# Side-chain changes in a nanobody against an Aquimarina NTF2 family protein

The site on this nuclear transport factor 2 (NTF2) family protein from Aquimarina posed a mixed chemical problem: a binder had to cover small nonpolar side chains while accommodating the charged and polar groups beside them.

Target sequence: MKNLEKEANRFLDILVAGDVNAVRDIWHPDGTLEFPFSPKGAWSVEGRDNIVDYFEDAFKRKTPEKFESQSALLMADGEHLFMEFKGYLENNKNEKYTNDYCVLFQFKDDKLFKFREFYNTLIREKYEGQ

Starting nanobody: QVQLVETGGGLVQPGGSLKLSCAASGSVSTIYKYGWYRQAPGKQRELVATMRRYRGPRSEDSVKGRFTISRDNAKNTVYLQMNSLKPEDTAVYYCNAKALGDGIKDYWGQGTQVTVSS

A model of the two together, with the target as the first chain:
């Protein structure tokens, strides 16, 4: 059984580094980045090339400075991992943003296949509304 | 692996200026963030300034307006321009690089002494 928690933490480290090439390396070609609780409704980014473009753009606006793991639960199928963490991010104006996240990870063929992100939308709205 | 070598420290009068340099070598393409830290006698090491690969410089409040981090990517070198120096700036100044390898790695130089004294 693969160490999915190690691979999930590797992806979080890639986000902290803002490393676009490492994003490409860890994602499955057919992978999906998902946001089911977006305030405007569920949406997703499908396919590795589109996911890389999404993160390349996102890293220009703000990056996480660290993630702080709270829990990790390996699902019985050995393919999915549920993880709770706190994220500490900063933008180009030194404005700090902290939020709470739950993510369902799925790994396929030793690559990140699904990243289904649930975030505290009230915290996000307060940050973006200010 | 990344190696960092600081230069430019020394003795300076209050109100004076110094420019510190930190030359990076080795796997420098893995570096995503540079930082300058300092440690005064009897104090804990504290962050002074940082710079990410894709974002501009940031200085901590204690030195804001006086110290500026910058870099020269062609030389793989970061600088700390220190102006309006005060005796309380006396410390060993350390260069730090954060890199993505197998996890996040921290690399440190050996430090360079800055002494501000009349």
């Amino acid at each position: 059984m693969k160490n999915l928690e190690k691979e999930a933490n590797r992806f979080l480290d890639i986000l902290v580094a803002g490393d676009v090439n490492a994003v490409r390396d860890i994602w499955h070609p057919d992978g999906t980045l998902e946001f089911p609780f977006s305030p405007k409704g569920a949406w997703s980014v499908e396919g590795r090339d589109n996911i890389v473009d999404y993160f390349e753009d996102a890293f220009k606006r703000k990056t996480p400075e660290k993630f702080e793991s709270q829990s990790a639960l390996l699902m019985a199928d050995g393919e999915h991992l549920f993880m709770e963490f706190k994220g500490y991010l900063e933008n180009n104006k030194n404005e700090k943003y902290t939020n709470d996240y739950c993510v369902l990870f799925q790994f396929k063929d030793d690559k990140l296949f699904k990243f289904r992100e649930f975030y505290n939308t009230l915290i996000r709205e307060k940050y973006e509304g200010q | 692996q990344v190696q960092l070598v600081e230069t430019g420290g020394g003795l300076v009068q209050p109100g004076g200026s110094l420019k510190l340099s930190c030359a990076a070598s080795g796997s420098v393409s893995t570096i995503y963030k540079y930082g300058w830290y300092r440690q005064a006698p009897g104090k804990q090491r504290e962050l002074v300034a940082t710079m990410r690969r894709y974002r501009g410089p940031r200085s901590e409040d204690s030195v804001k307006g006086r110290f500026t981090i910058s870099r020269d990517n062609a030389k793989n070198t970061v600088y700390l321009q220190m102006n309006s120096l005060k005796p309380e700036d006396t410390a060993v100044y350390y260069c730090n690089a954060k890199a993505l390898g197998d996890g996040i790695k921290d690399y440190w130089g050996q430090g360079t002494q800055v002494t501000v004294s009349s």

All structures and outcomes were computed, with a modelled interface score standing in for any measurement. Numbering is sequential along each chain, not by an antibody scheme. Every changed position belonged to the binder.

## 1. Y to V at position 32

In CDR1, Y32 lay against the target's helical V16 and A17. With valine, predicted binding was greatly reduced. No reliable pose emerged, suggesting that the short, branched side chain could not replace the ring on this nonpolar patch.

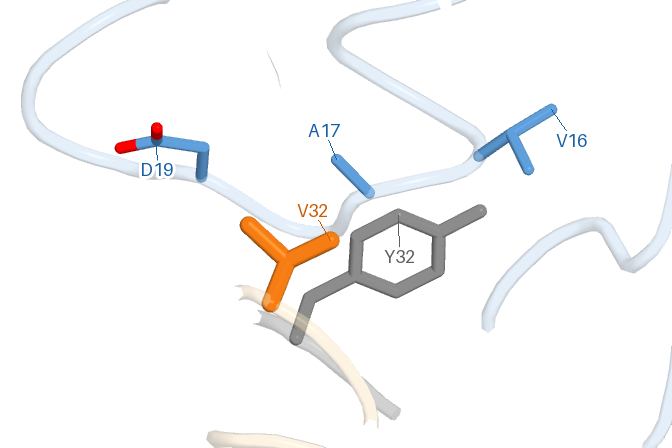
Y to V at position 32, with the old side chain gray, the new one orange and target V16, A17 and D19 blue. The close-ups each come from a single predicted structure, whose polar contacts are dashed; a bond that most other predictions lack is treated as absent in the text.

## 2. L to E at position 100

L100 in CDR3 rested on target D13, I14, A17 and D19. The glutamate variant was far inferior by the score. It could not be placed with confidence, plausibly because a negative charge replaced nonpolar packing beside two aspartates.

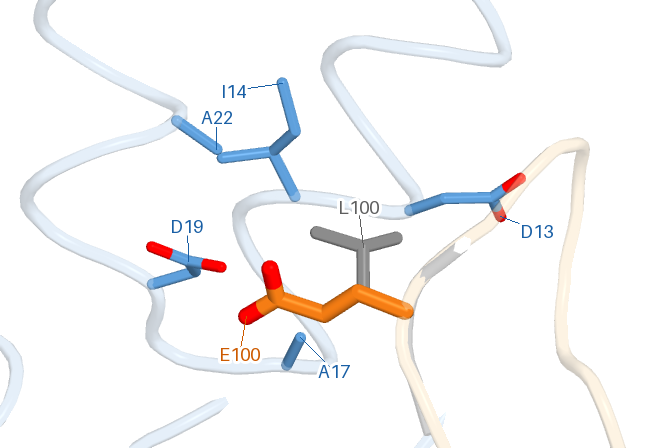
L to E at position 100, overlaid on the earlier pose, with target D13, I14, A17, D19 and A22.

## 3. R to K at position 55

R55 in CDR2 formed a salt bridge with target E65, touched N92, and hydrogen-bonded to T63 and the E90 and N91 backbone. Lysine left predicted binding essentially unchanged and was not kept. Its hydrogen bonds to target N92 and the F59 backbone may have offset the lost contacts.

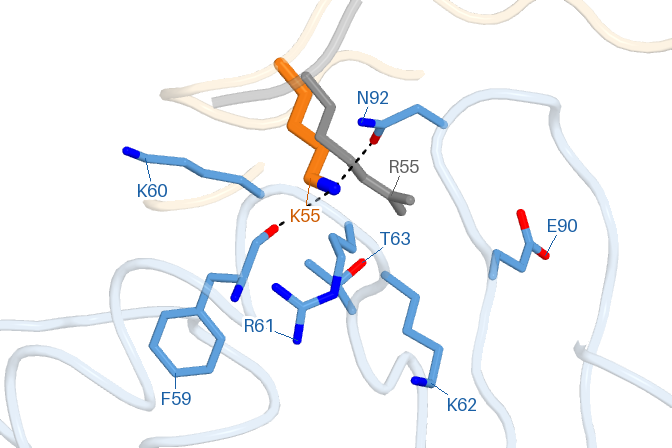
R to K at position 55, with target F59 through T63, E90 and N92.

## 4. R to Y at position 55

Tyrosine next replaced the same arginine, the partner of target T63, E65 and E90 through N92. The variant scored about the same, and arginine stayed. Tyrosine lay against target K60, N91 and N92 and hydrogen-bonded to the backbone from R61 to T63, apparently an even trade alongside shifts in neighbouring contacts.

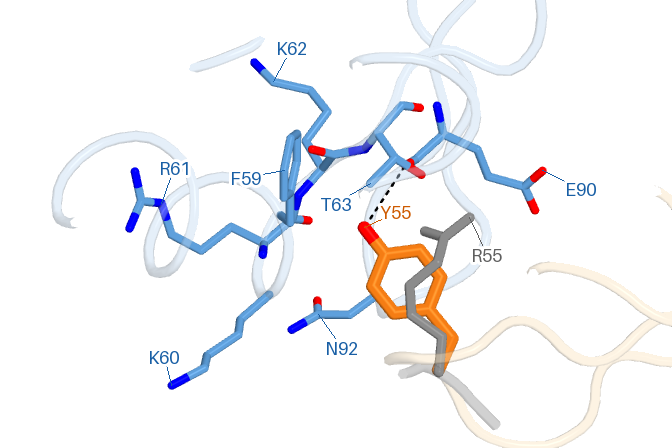
R to Y at position 55, with target F59 through T63, E90 and N92.

## 5. L to K at position 100

Lysine took the place of the leucine covering target D13, I14, A17 and D19. Predicted binding was sharply reduced, and no dependable pose was found. Since both charges fared poorly, this spot probably favored nonpolar packing despite its aspartates.

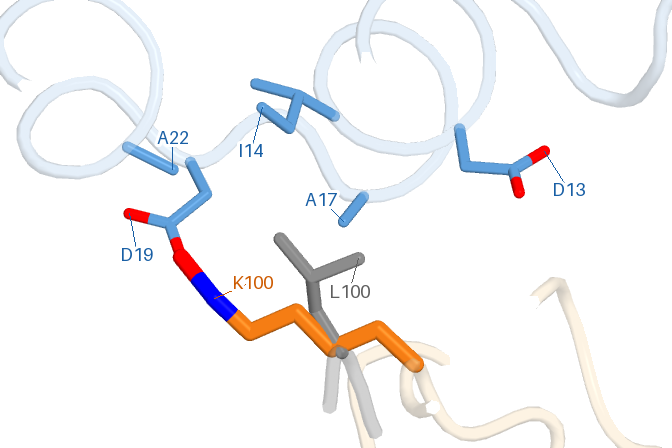
L to K at position 100, with target D13, I14, A17, D19 and A22.

## 6. R to K at position 52

R52 in CDR2 paired with target E65 and hydrogen-bonded to the V16 and P64 backbone. The lysine variant was superior by the score and became the best design so far. Lysine kept those contacts and added a hydrogen bond to target T63, perhaps because its compact charged tip fitted better. Binder R53 gained a bond to the target's A17 backbone, while binder R58 lost one to N94.

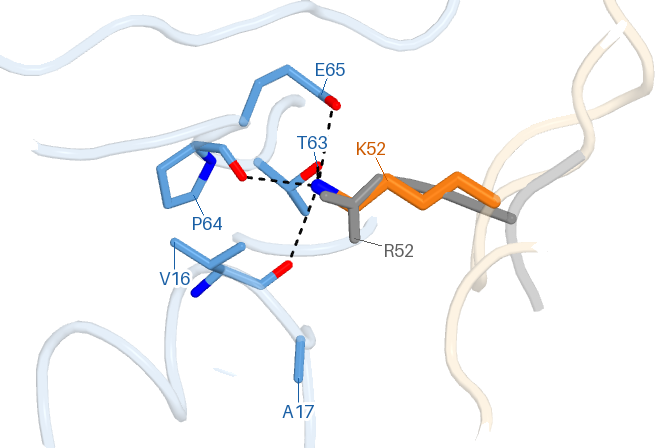
R to K at position 52, with target V16, A17, T63, P64 and E65.

## 7. R to I at position 58

R58 in CDR2 formed a salt bridge with target E90 and touched N94, close to the like-charged K96. Isoleucine reduced predicted binding. It touched only N94, and binder R53 lost its bond to target A17. The salt bridge may have been worth more than relief from repulsion.

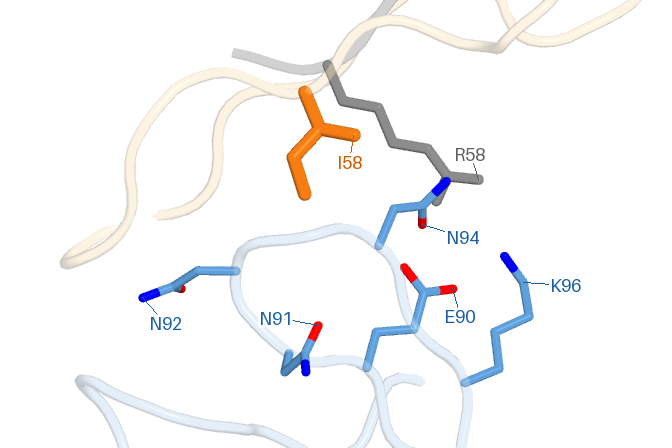
R to I at position 58, with target E90, N91, N92, N94 and K96.

## 8. K to H at position 33

K33 in CDR1 made a salt bridge with target E65. Histidine proved inferior by the score. Shorter and mostly uncharged, it held no stable contact, and binder K52 lost its bonds to target V16 and T63. A long cationic side chain seemed to suit this position.

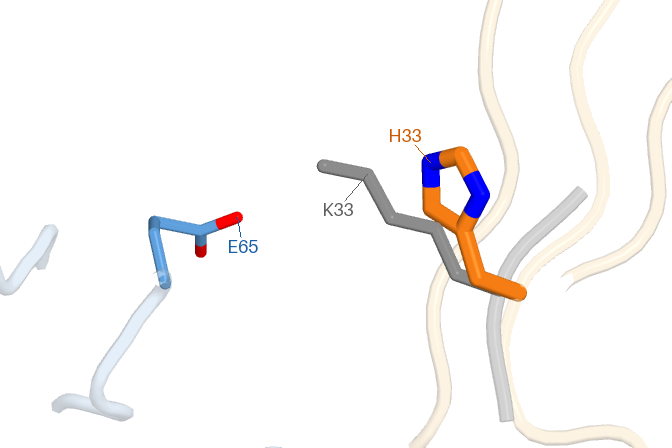
K to H at position 33, with target E65.

## 9. G to E at position 56

G56 in CDR2 had no persistent contact with the target. Glutamate improved predicted binding and joined K52 in the best design so far. Its backbone hydrogen-bonded to target N92 and N94, binder Y54 gained a bond to the G18 backbone, and binder R55 settled against E65. Replacing flexible glycine may have steadied the loop, with no clear role for the charge.

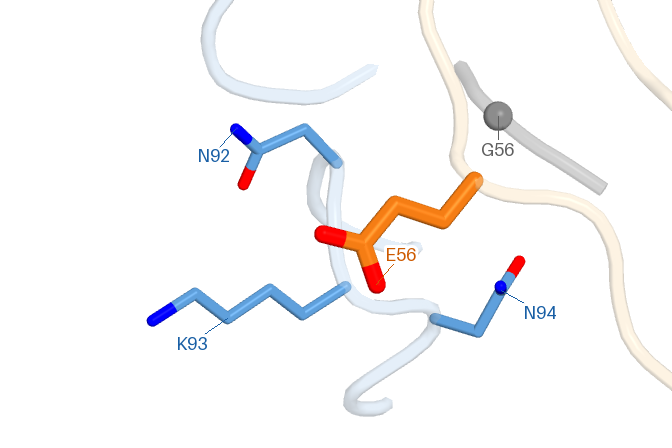
G to E at position 56, with target N92, K93 and N94.

## 10. Y to F at position 32

This change removed the hydroxyl from the ring lying on target V16 and A17. Predicted binding was effectively unchanged, and tyrosine was retained. Phenylalanine made the same contacts, which, together with the valine result, pointed to the ring as the useful part.

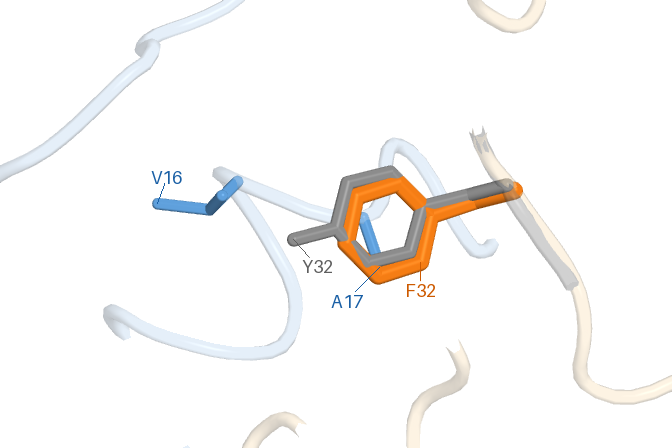
Y to F at position 32, with target V16 and A17.

## 11. R to F at position 55

R55 now formed salt bridges with target E65 and E90, hydrogen-bonded to T63 and E90, and touched N91 and N92. Phenylalanine was inferior by the score. It lay on target R61, K62 and E90 through N92 without polar bonds, and binder E56 lost its backbone bonds. Unlike lysine and tyrosine, its side chain could not hydrogen-bond, a possible explanation, although those were tested in the starting design.

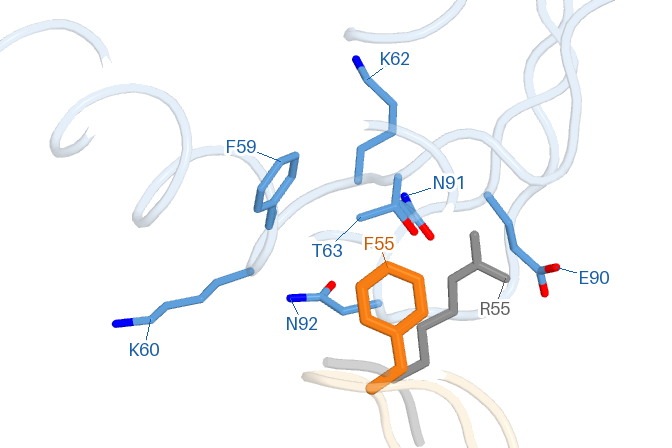
R to F at position 55, with target F59, K60, K62, T63 and E90 through N92.

## 12. P to L at position 57

P57 in CDR2 only grazed target N94. Leucine greatly reduced predicted binding. Despite a new backbone hydrogen bond to N94, binder Y54 lost contact with target K60, and binder R55 lost its packing against E65 and its bond to the E90 backbone. Proline's rigidity probably positioned its neighbours.

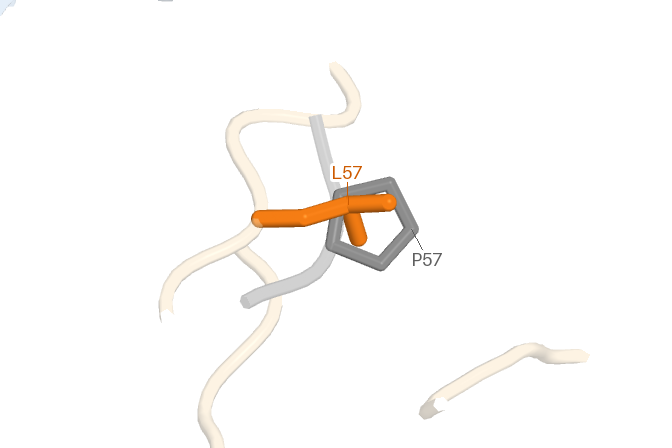
P to L at position 57, with no target residue near enough to draw.

## 13. Y to V at position 54

Y54 in CDR2 covered target G18, F59 and K60 and hydrogen-bonded to the G18 backbone. The valine variant was far inferior by the score. It still touched G18 and F59 but lost K60 and the hydrogen bond. Binder R53 also lost its bonds to the target backbone, suggesting a wider disturbance of the loop.

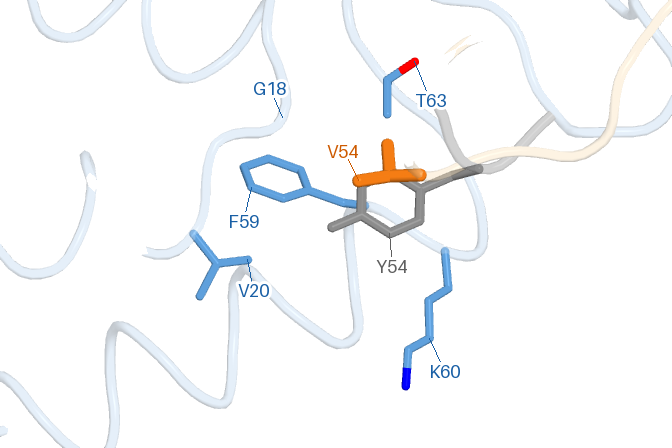
Y to V at position 54, with target G18, V20, F59, K60 and T63.

## 14. L to I at position 100

The leucine on target D13, I14, A17 and D19 was exchanged for its isomer. Predicted binding was reduced. Isoleucine kept the other contacts but missed D19, and binder Y54 lost its bond to target G18. Shape appeared to matter as well as hydrophobicity.

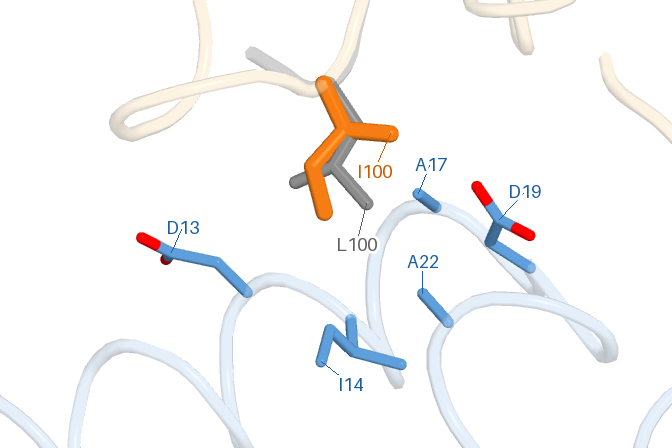
L to I at position 100, with target D13, I14, A17, D19 and A22.

## 15. L to V at position 100

Valine shortened the side chain that spanned target D13, I14, A17 and D19. By the score, this variant was far inferior. Valine merely brushed D13 and A17, so it probably lacked the reach to cover the patch.

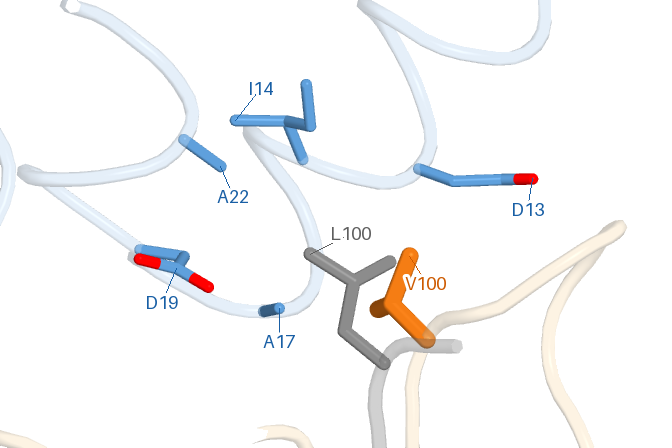
L to V at position 100, with target D13, I14, A17, D19 and A22.

## 16. Y to G at position 54

Glycine removed the side chain resting on target G18, F59 and K60. Predicted binding was reduced, though less than with valine. Only a faint contact with target N92 was seen at this position. Lost packing alone did not explain that order; valine's branching may have strained the loop in a way glycine did not.

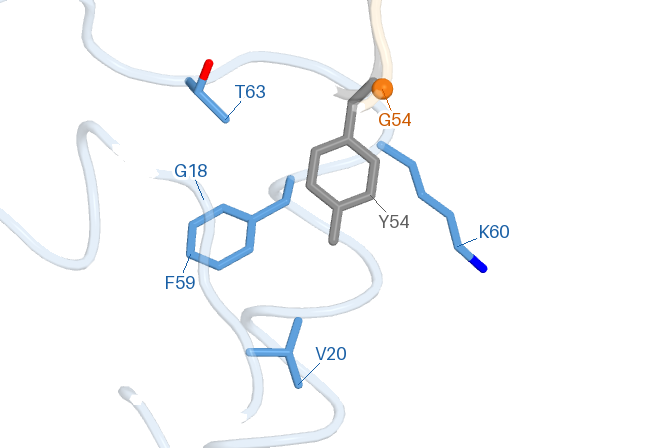
Y to G at position 54, with target G18, V20, F59, K60 and T63.

## The final design and the target's preferences

The best design overall carried R to K at position 52 and G to E at position 56. It was far superior to the start by the score, with a confidently predicted interface.

Final nanobody: QVQLVETGGGLVQPGGSLKLSCAASGSVSTIYKYGWYRQAPGKQRELVATMKRYREPRSEDSVKGRFTISRDNAKNTVYLQMNSLKPEDTAVYYCNAKALGDGIKDYWGQGTQVTVSS

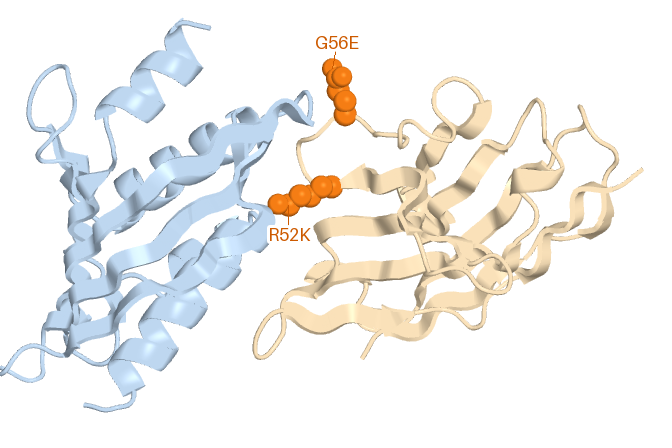
The final complex, with the target pale blue, the binder pale orange and the changed side chains K52 and E56 as orange spheres.

Against the target's helix, the predictions favored an aromatic ring at binder position 32 and leucine at 100. Around target E65, they favored lysines at 33 and 52 and a hydrogen-bonding side chain at 55. Elsewhere in CDR2, they preferred tyrosine at 54 for packing, and glutamate at 56 and proline at 57, probably for loop shape. Arginine was preferred to isoleucine at 58, although its salt bridge was absent from the final model.

The predictions argued against charge or beta-branching at 100, small replacements for the rings at 32 and 54, histidine at 33, and nonpolar substitutions at 55, 57 and 58.